Biochemist: An arginine on one of the target's helices meets glutamate, serine, alanine and aspartate from our 77-residue minibinder. The target is a phospholipid/glycerol acyltransferase domain-containing protein from candidate phyla bacteria.

Target sequence: MKLRYRIAARVINFIWRLLFGFRVNNRENIPEKGGVIVASNHLTNYDPLLVGAAIWKREAFFFAKEELFIINPFYSWLLKYFNAYKVSRMGIDKEAIRHTEKLLKKGLCVIMFPEGTRSLKGVLLNAKPGVGFIAARTNVPVIPAYIHGVNFSLIAQFLRKVKPRVIFGKPIYPDMFKGKIRERADAISQEIMQSIRALSEETRISMNHG

Starting binder: SDELQAVLRDIIRNSPALQAEHAQMMANPPDDAEIMSFVAGMYDVAMEEGQALGYDAADIDEELDGVMDDVTDWYFN

Predicted complex (target, then binder):
Amino acid sequence: MKLRYRIAARVINFIWRLLFGFRVNNRENIPEKGGVIVASNHLTNYDPLLVGAAIWKREAFFFAKEELFIINPFYSWLLKYFNAYKVSRMGIDKEAIRHTEKLLKKGLCVIMFPEGTRSLKGVLLNAKPGVGFIAARTNVPVIPAYIHGVNFSLIAQFLRKVKPRVIFGKPIYPDMFKGKIRERADAISQEIMQSIRALSEETRISMNHG
Amino acid sequence: SDELQAVLRDIIRNSPALQAEHAQMMANPPDDAEIMSFVAGMYDVAMEEGQALGYDAADIDEELDGVMDDVTDWYFN
Repeated sequence: MKLRYRIAARVINFIWRLLFGFRVNNRENIPEKGGVIVASNHLTNYDPLLVGAAIWKREAFFFAKEELFIINPFYSWLLKYFNAYKVSRMGIDKEAIRHTEKLLKKGLCVIMFPEGTRSLKGVLLNAKPGVGFIAARTNVPVIPAYIHGVNFSLIAQFLRKVKPRVIFGKPIYPDMFKGKIRERADAISQEIMQSIRALSEETRISMNHG
Repeated sequence: SDELQAVLRDIIRNSPALQAEHAQMMANPPDDAEIMSFVAGMYDVAMEEGQALGYDAADIDEELDGVMDDVTDWYFN
């Protein structure tokens, strides 16, 4: 893991914990070595940065839409610093898929968003088969992740009106799913979202009681 | 090999099942998830028919990476 990444991940964790009460649960569910997909729901443009910082011990990679690199020079620099790679806006980005598979085959950690888009209202959306397809082809474990509270204003987070969190679920192993790759891709994607929904419900119950 | 890649391209492009599914998809413009599901279907067809022609599954899988961009563009561009 690159030193620059380790420092940035620790700084983000420290700042978010100190200023906003940010917490990470079940980080130990992420394998220490080997190709792994961390599949998270998607609330904001900086979710990959917070999920990457929450992983902590592994350098994580993620794709980001090309237009995000031109909005703000500081944000563009931040994306590159955290191993973002560009994707085309036109349909299926075959280069991004191939690059993702290459990273996973090299034993690296990749953050993906099975919903395919941000949830503007903070509700969980239906799974798209893209993450399940890559998981089935590479046969790497998928770690579901639930990110919560980061879609609220930083002021609301600072005042503890909402508590930002990342929770990791138990690994999903693609070889437990049988059939042709198309059927497996769909089943894995549905299992990922089902796991994220379970984490969301557990978080809701925990926050209501504490 | 270039020969296996040509065979796999022909299998995917000429598949009646894929052509019929593609025609149905394009009647209601597909989203990225539907296109990805179709790509997964192309992998399945190529693997099944390639093995029926006597090619080894590992060789087919390796060569499909070199074919998938071309056949995806052929169907959707």

Structural biologist: That is the target's Arg182. Binder helix 3 lies across it and Phe133, while helix 4 faces the target's Lys94, Arg98 and Arg137. Every complex here is a computed model, and every binding outcome is a prediction drawn from those models.

Biochemist: What do Ala40Ser and Gly41Phe do in binder helix 3?

Structural biologist: They are predicted to be very harmful. Ala40 rests against the target's Phe133 and Arg182, and Gly41 grazes Arg182, but the variant cannot be placed reliably. A hydroxyl may suit that partly nonpolar spot poorly, though either change could be responsible. The start remains the working design.

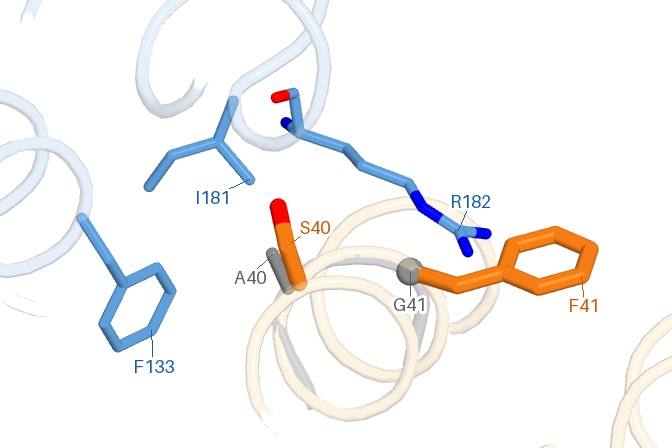
Ala40Ser and Gly41Phe are laid onto the earlier pose near Phe133 and Arg182, with old side chains gray, new ones orange and target residues blue. Each close-up shows one of several predicted models, with close polar atoms joined by dashes; only those that persist from model to model count as bonds in the text.

Biochemist: And Gly41Phe with Ile35Lys, plus Asp65Pro in helix 4?

Structural biologist: This is expected to be a much stronger binder, and becomes the working design. Position 35 moves from the target's Ile92 to Leu124, and Phe41 leans on Arg182. Asp65 pairs with Arg137 but sits near the like-charged Glu101; proline instead packs against Ile97 and Arg98, perhaps relieving repulsion.

The binder shifts, bringing its Asp32 and Met36 onto Leu124, with Asp32 also hydrogen-bonding to the target's Gly122 backbone. Its Asp69 and Asp73 lose salt bridges to Arg98 and Lys94. No single change can take credit, but tolerance of Phe41 here casts suspicion on Ser40 earlier.

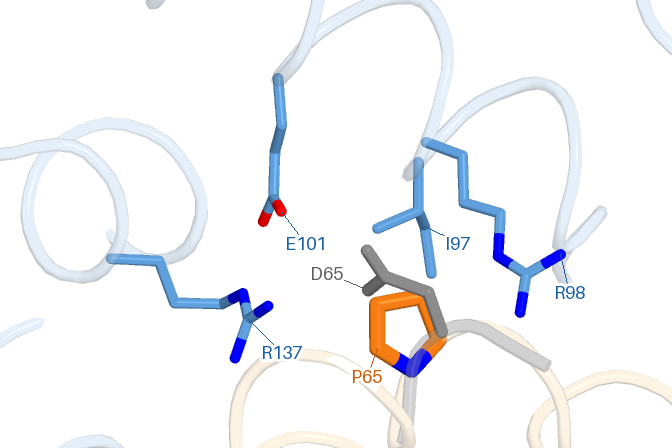
Asp65Pro is shown near Ile97, Arg98, Glu101 and Arg137, with the old binder laid onto the new pose.

Biochemist: How about Ala33Asp, Met36Glu and Ser37Asp in helix 3?

Structural biologist: A much weaker binder is expected, with no dependable docking. Ala33 touches the target's Pro129, Met36 fills a nonpolar patch including Leu124, Leu125 and Phe133, and Ser37 hydrogen-bonds to Arg182. Burying carboxylates there is probably costly, despite the nearby arginine.

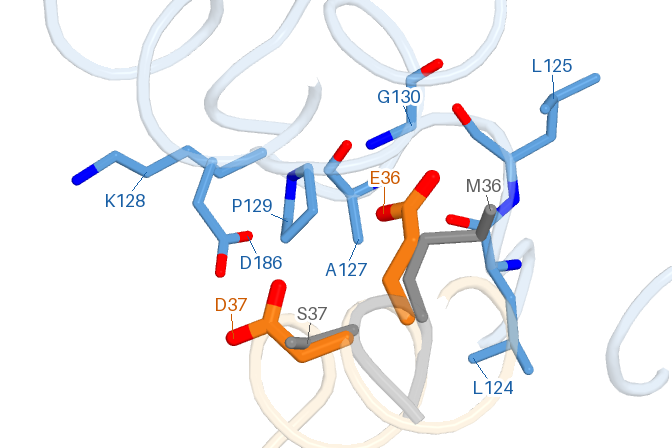
Met36Glu and Ser37Asp are laid onto the earlier pose near Leu124, Pro129 and Asp186.

Biochemist: What follows from Ala33Ser, Lys35Arg and, in helix 4, Asp61Asn?

Structural biologist: Together they are predicted to be very harmful. Ser33 still meets the target's Pro129, but Arg35 leaves Leu124 and only brushes Ile92. Asn61 keeps a backbone hydrogen bond to Arg137 without the salt bridge. The binder shifts, and its Asp32 and Met36 also leave Leu124, which may be the costly part.

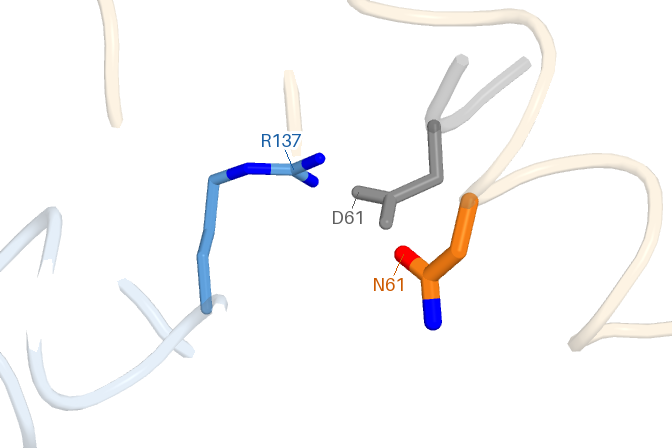
Asp61Asn is shown beside the target's Arg137.

Biochemist: Take Glu21Gln in helix 2, with Gly66Gln and Asp69Trp in helix 4.

Structural biologist: That variant is expected to bind much more weakly. Gln21 gives up the salt bridge to the target's Arg182, and Gln66 lacks even glycine's faint contact with Lys94 and Arg98. Trp69 retains Lys94 and adds Ile97, but the binder moves and its Ser37 loses a backbone hydrogen bond to Arg182. Loosening the hold on that arginine may outweigh the new packing.

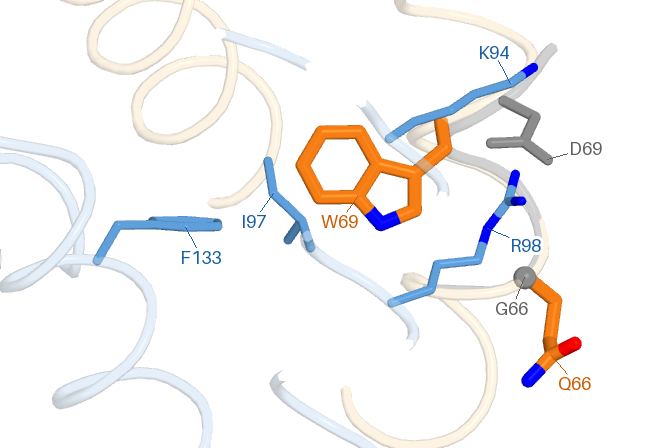
Asp69Trp and Gly66Gln are shown near Lys94, Ile97 and Arg98, with the old binder laid onto the new pose.

Biochemist: What about Asp61Glu alone?

Structural biologist: It is predicted to be harmless, with no gain, so Asp61 stays. Aspartate makes a salt bridge and a backbone hydrogen bond with the target's Arg137, which the longer glutamate hardly reaches. That pairing appears dispensable.

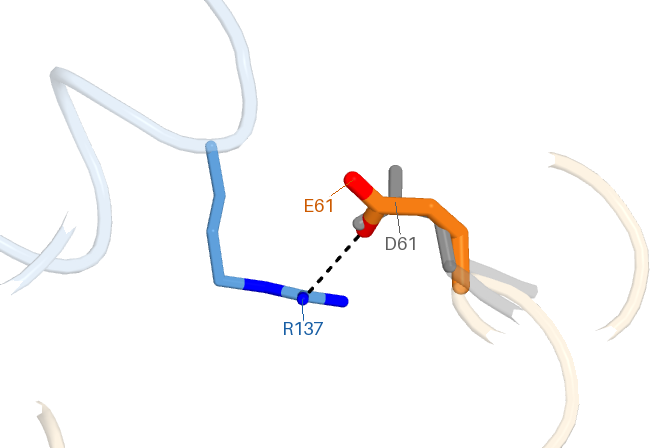
Asp61Glu is shown beside the target's Arg137.

Biochemist: And Ser37Asn alone?

Structural biologist: Expect a much weaker binder. Asparagine hydrogen-bonds to the target's Arg182 and Asp186, but serine's backbone bond to Arg182 disappears. The binder shifts, pulling its Asp32 and Lys35 off Leu124. I infer that the larger side chain spoils the fit, and salt bridges regained by helix 4 do not compensate.

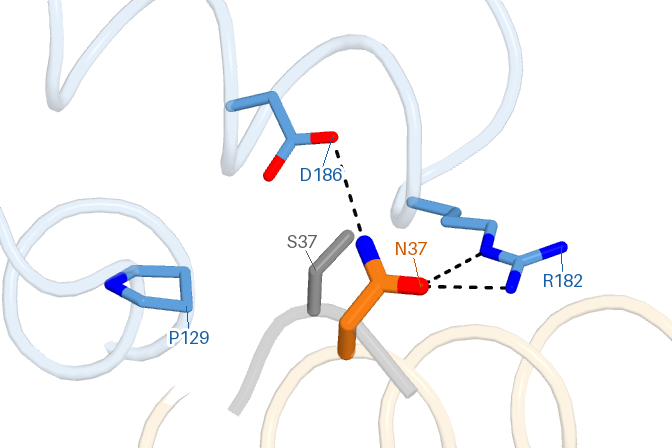
Ser37Asn is shown among Pro129, Arg182 and Asp186.

Biochemist: How do Phe41Gly and Glu48Asp fare in helix 3?

Structural biologist: They are predicted to be helpful, and both enter the working design. Gly41 gives up most of the ring's contact with the target's Arg182. Asp48 keeps the salt bridge to Lys180 and also packs against it, while binder Tyr43 gains Ile181 and a hydrogen bond to Arg137. Smaller side chains may let the helix settle, but their contributions are not separated.

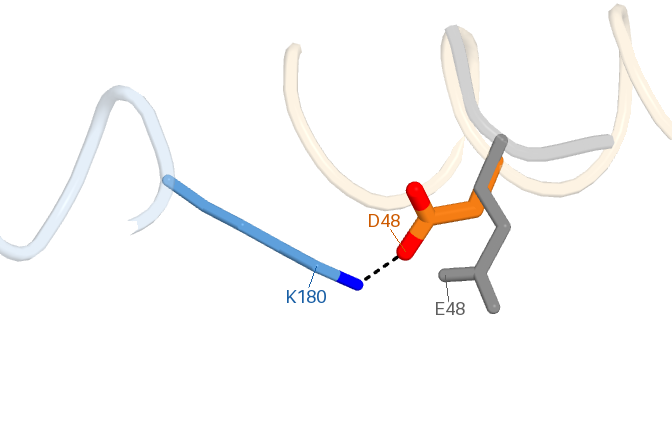
Glu48Asp is shown beside the target's Lys180.

Biochemist: What happens in a step with only Pro65Asp?

Structural biologist: The reversal is predicted to be very harmful. Proline lightly touches the target's Lys94, Ile97, Arg98 and Arg137. Aspartate forms salt bridges with Lys105 and Arg137 but again approaches Glu101, and the binder's Asp32 and Lys35 slip off Leu124. This isolates position 65 as important, probably through how it seats the whole binder.

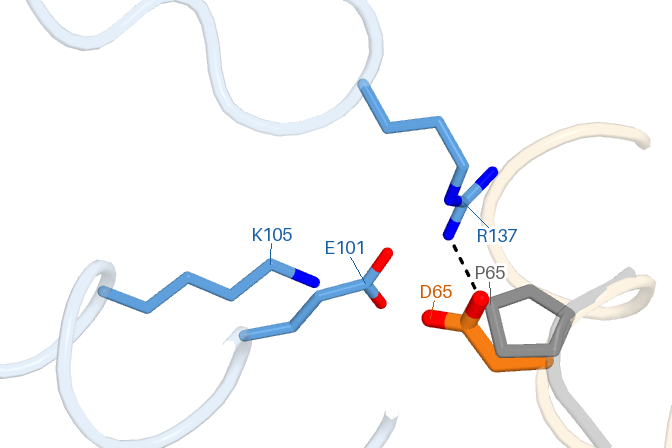
Pro65Asp is shown near Glu101, Lys105 and Arg137, with the old binder laid onto the new pose.

Biochemist: And Gly66Leu next door?

Structural biologist: Predicted binding is about the same, so glycine stays. Leucine packs on the target's Arg98, where glycine only skims it and Lys94. Extra bulk there seems to earn nothing.

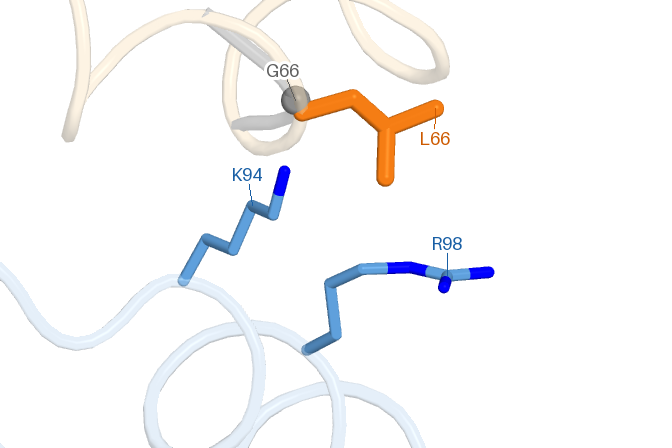
Gly66Leu is shown near Lys94 and Arg98.

Biochemist: What does Asp69Gln do?

Structural biologist: It is expected to give a stronger binder and joins the working design. Aspartate packs on the target's Ile92 and Lys94, forming a salt bridge with the lysine. Glutamine keeps that packing, reaches Arg89 and hydrogen-bonds to the Lys94 backbone, while binder Pro65 settles against Lys94 and Arg98. The longer, neutral amide apparently fits better than a charge.

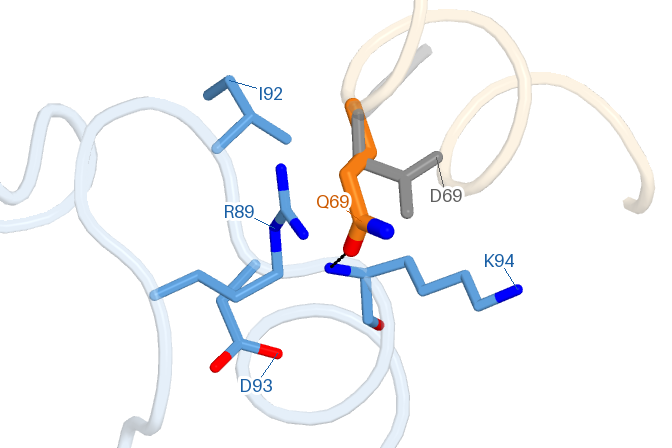
Asp69Gln is shown among Arg89, Ile92, Asp93 and Lys94.

Biochemist: Further along helix 4, what about Asp73Glu?

Structural biologist: That is predicted to be harmless but no improvement, and is not kept. Either acid pairs with the target's Arg89, whose flexible side chain presumably accommodates both lengths.

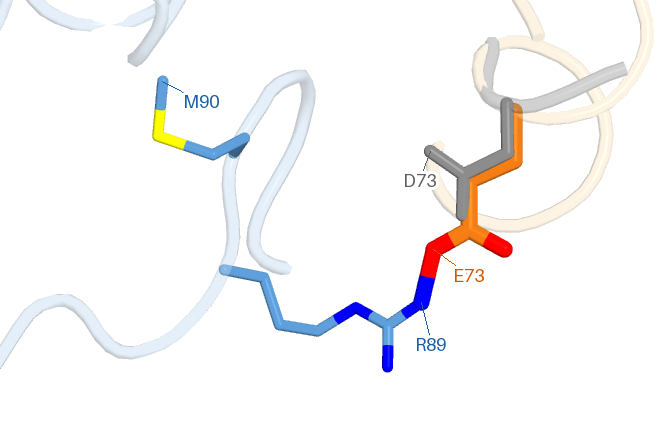
Asp73Glu is shown near Arg89 and Met90.

Biochemist: Suppose His22Arg in helix 2 comes with Gln69Asp.

Structural biologist: A weaker binder is expected. Neither residue at 22 makes lasting contact with the target. Asp69 recovers the Lys94 salt bridge but loses Arg89 and the backbone hydrogen bond, and binder Pro65 loses its packing on Lys94. This mirrors the earlier gain, making position 69 the likelier cause.

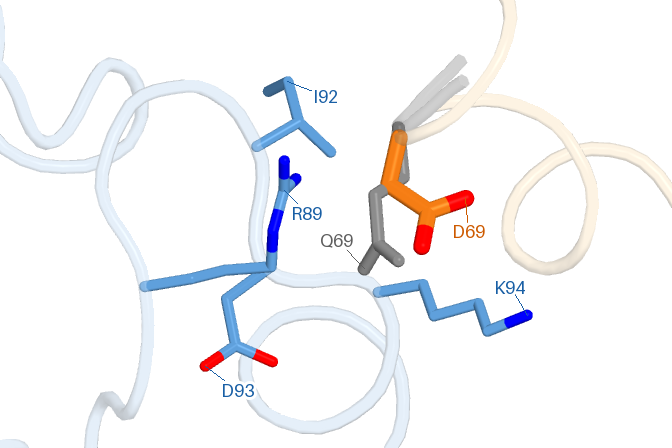
Gln69Asp is shown among Arg89, Ile92, Asp93 and Lys94.

Biochemist: What of Ala33Asp with Ala40Asn?

Structural biologist: The pair is predicted to be very harmful, leaving no credible bound arrangement. Ala33 sits against the target's Pro129, and Ala40 against Phe133 and Arg182. Larger polar groups probably fit these close contacts badly, though neither change appears alone.

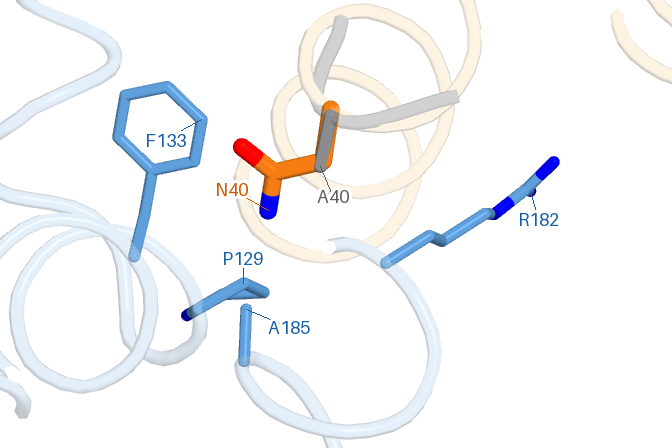
Ala40Asn is laid onto the earlier pose near Pro129, Phe133, Arg182 and Ala185.

Biochemist: And Ala33Ser, Asp48Glu and Asp61Asn together?

Structural biologist: They are predicted to be harmless, and the working design stands. Ser33 keeps the target's Pro129, Glu48 keeps Lys180, and Asn61 trades the Arg137 salt bridge for a hydrogen bond. This points to Lys35Arg as the earlier problem alongside Ser33 and Asn61, although the background now differs.

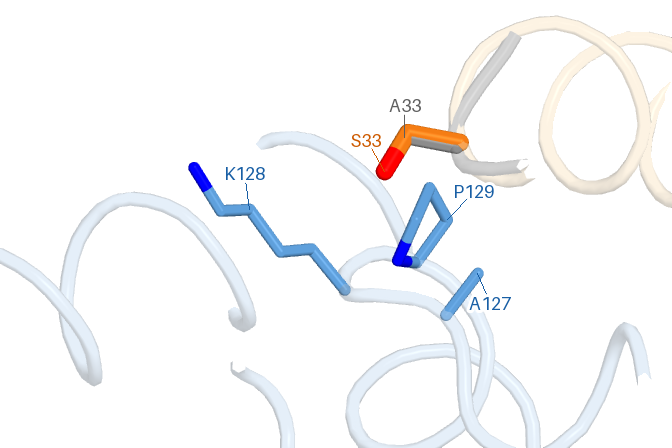
Ala33Ser is shown near Ala127, Lys128 and Pro129.

Biochemist: How do Lys35Asp, Ser37Glu and Pro65Glu turn out?

Structural biologist: The result is expected to be a far weaker binder, and its placement is uncertain. The acids replace Lys35 on the target's Leu124, Ser37 at Arg182 and Asp186, and Pro65 against Lys94, Ile97 and Arg98. Lost packing and repulsion from Asp186 or Glu101 are all plausible causes.

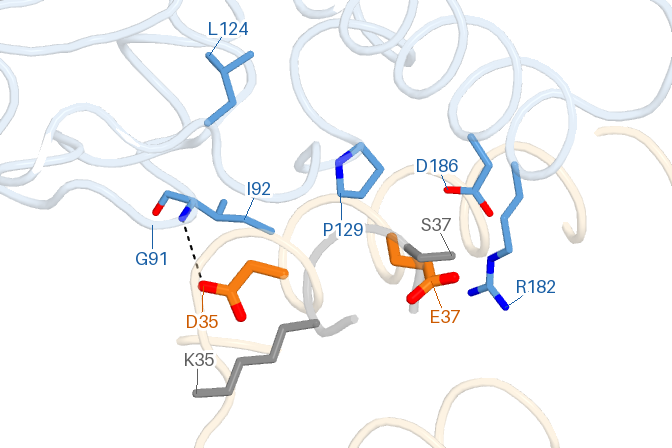
Ser37Glu and Lys35Asp are shown near Ile92, Leu124, Arg182 and Asp186.

Biochemist: What about Val39Met and Asp44His in helix 3?

Structural biologist: They are predicted to be very harmful, and no convincing complex emerges. Val39 touches the target's Ile92, while Asp44 accepts hydrogen bonds from the Ile181 and Arg182 backbone. Histidine is unlikely to reproduce that carboxylate geometry, and methionine may crowd its site.

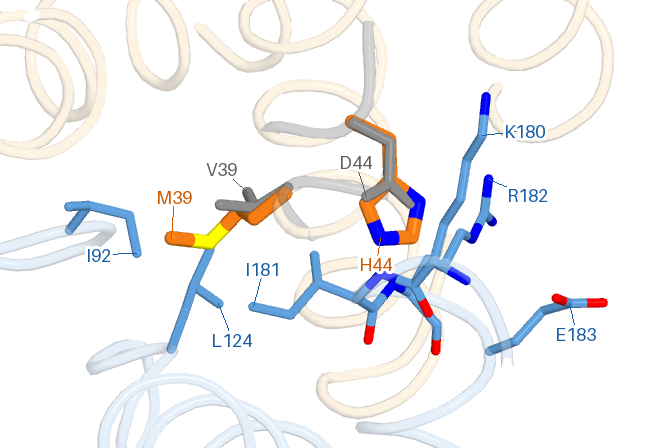
Asp44His and Val39Met are laid onto the earlier pose near Ile92, Lys180, Ile181 and Arg182.

Biochemist: Which design comes out best overall?

Structural biologist: The one carrying Ile35Lys, Glu48Asp, Asp65Pro and Asp69Gln, with Gly41 restored. It has a confidently modeled interface and is expected to be a much stronger binder than the start.

Final binder: SDELQAVLRDIIRNSPALQAEHAQMMANPPDDAEKMSFVAGMYDVAMDEGQALGYDAADIDEELPGVMQDVTDWYFN

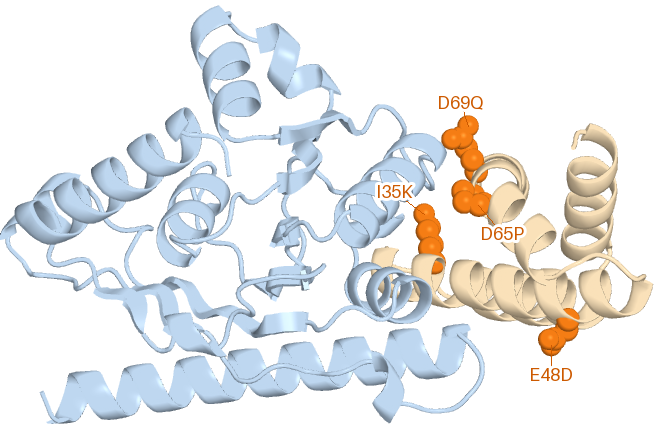
The final complex shows the target in pale blue and the binder in pale orange, with side chains that differ from the start as orange spheres.

Biochemist: So what does this target want from a binder?

Structural biologist: The predictions favor a closely seated helix 3, with small residues at 33, 37 and 40, nonpolar Met36 against the target's Leu124 and Phe133, and binder Asp32 and Lys35 also on Leu124. Binder Val39 and Tyr43 add packing. Around the target's Lys180 and Arg182, they favor acids at 21, 44 and 48, with Ser37 hydrogen-bonding to the arginine. On helix 4, they favor proline at 65 and glutamine at 69, while 61, 66 and 73 allow some variation.

They disfavor acids at 33 and 35 to 37, polar replacements for Ala40, asparagine at 37 and an acid at 65, although only the last two rest on isolated changes. Even on this positively charged surface, the models favor close packing and backbone hydrogen bonds over extra salt bridges that pull the binder off Leu124.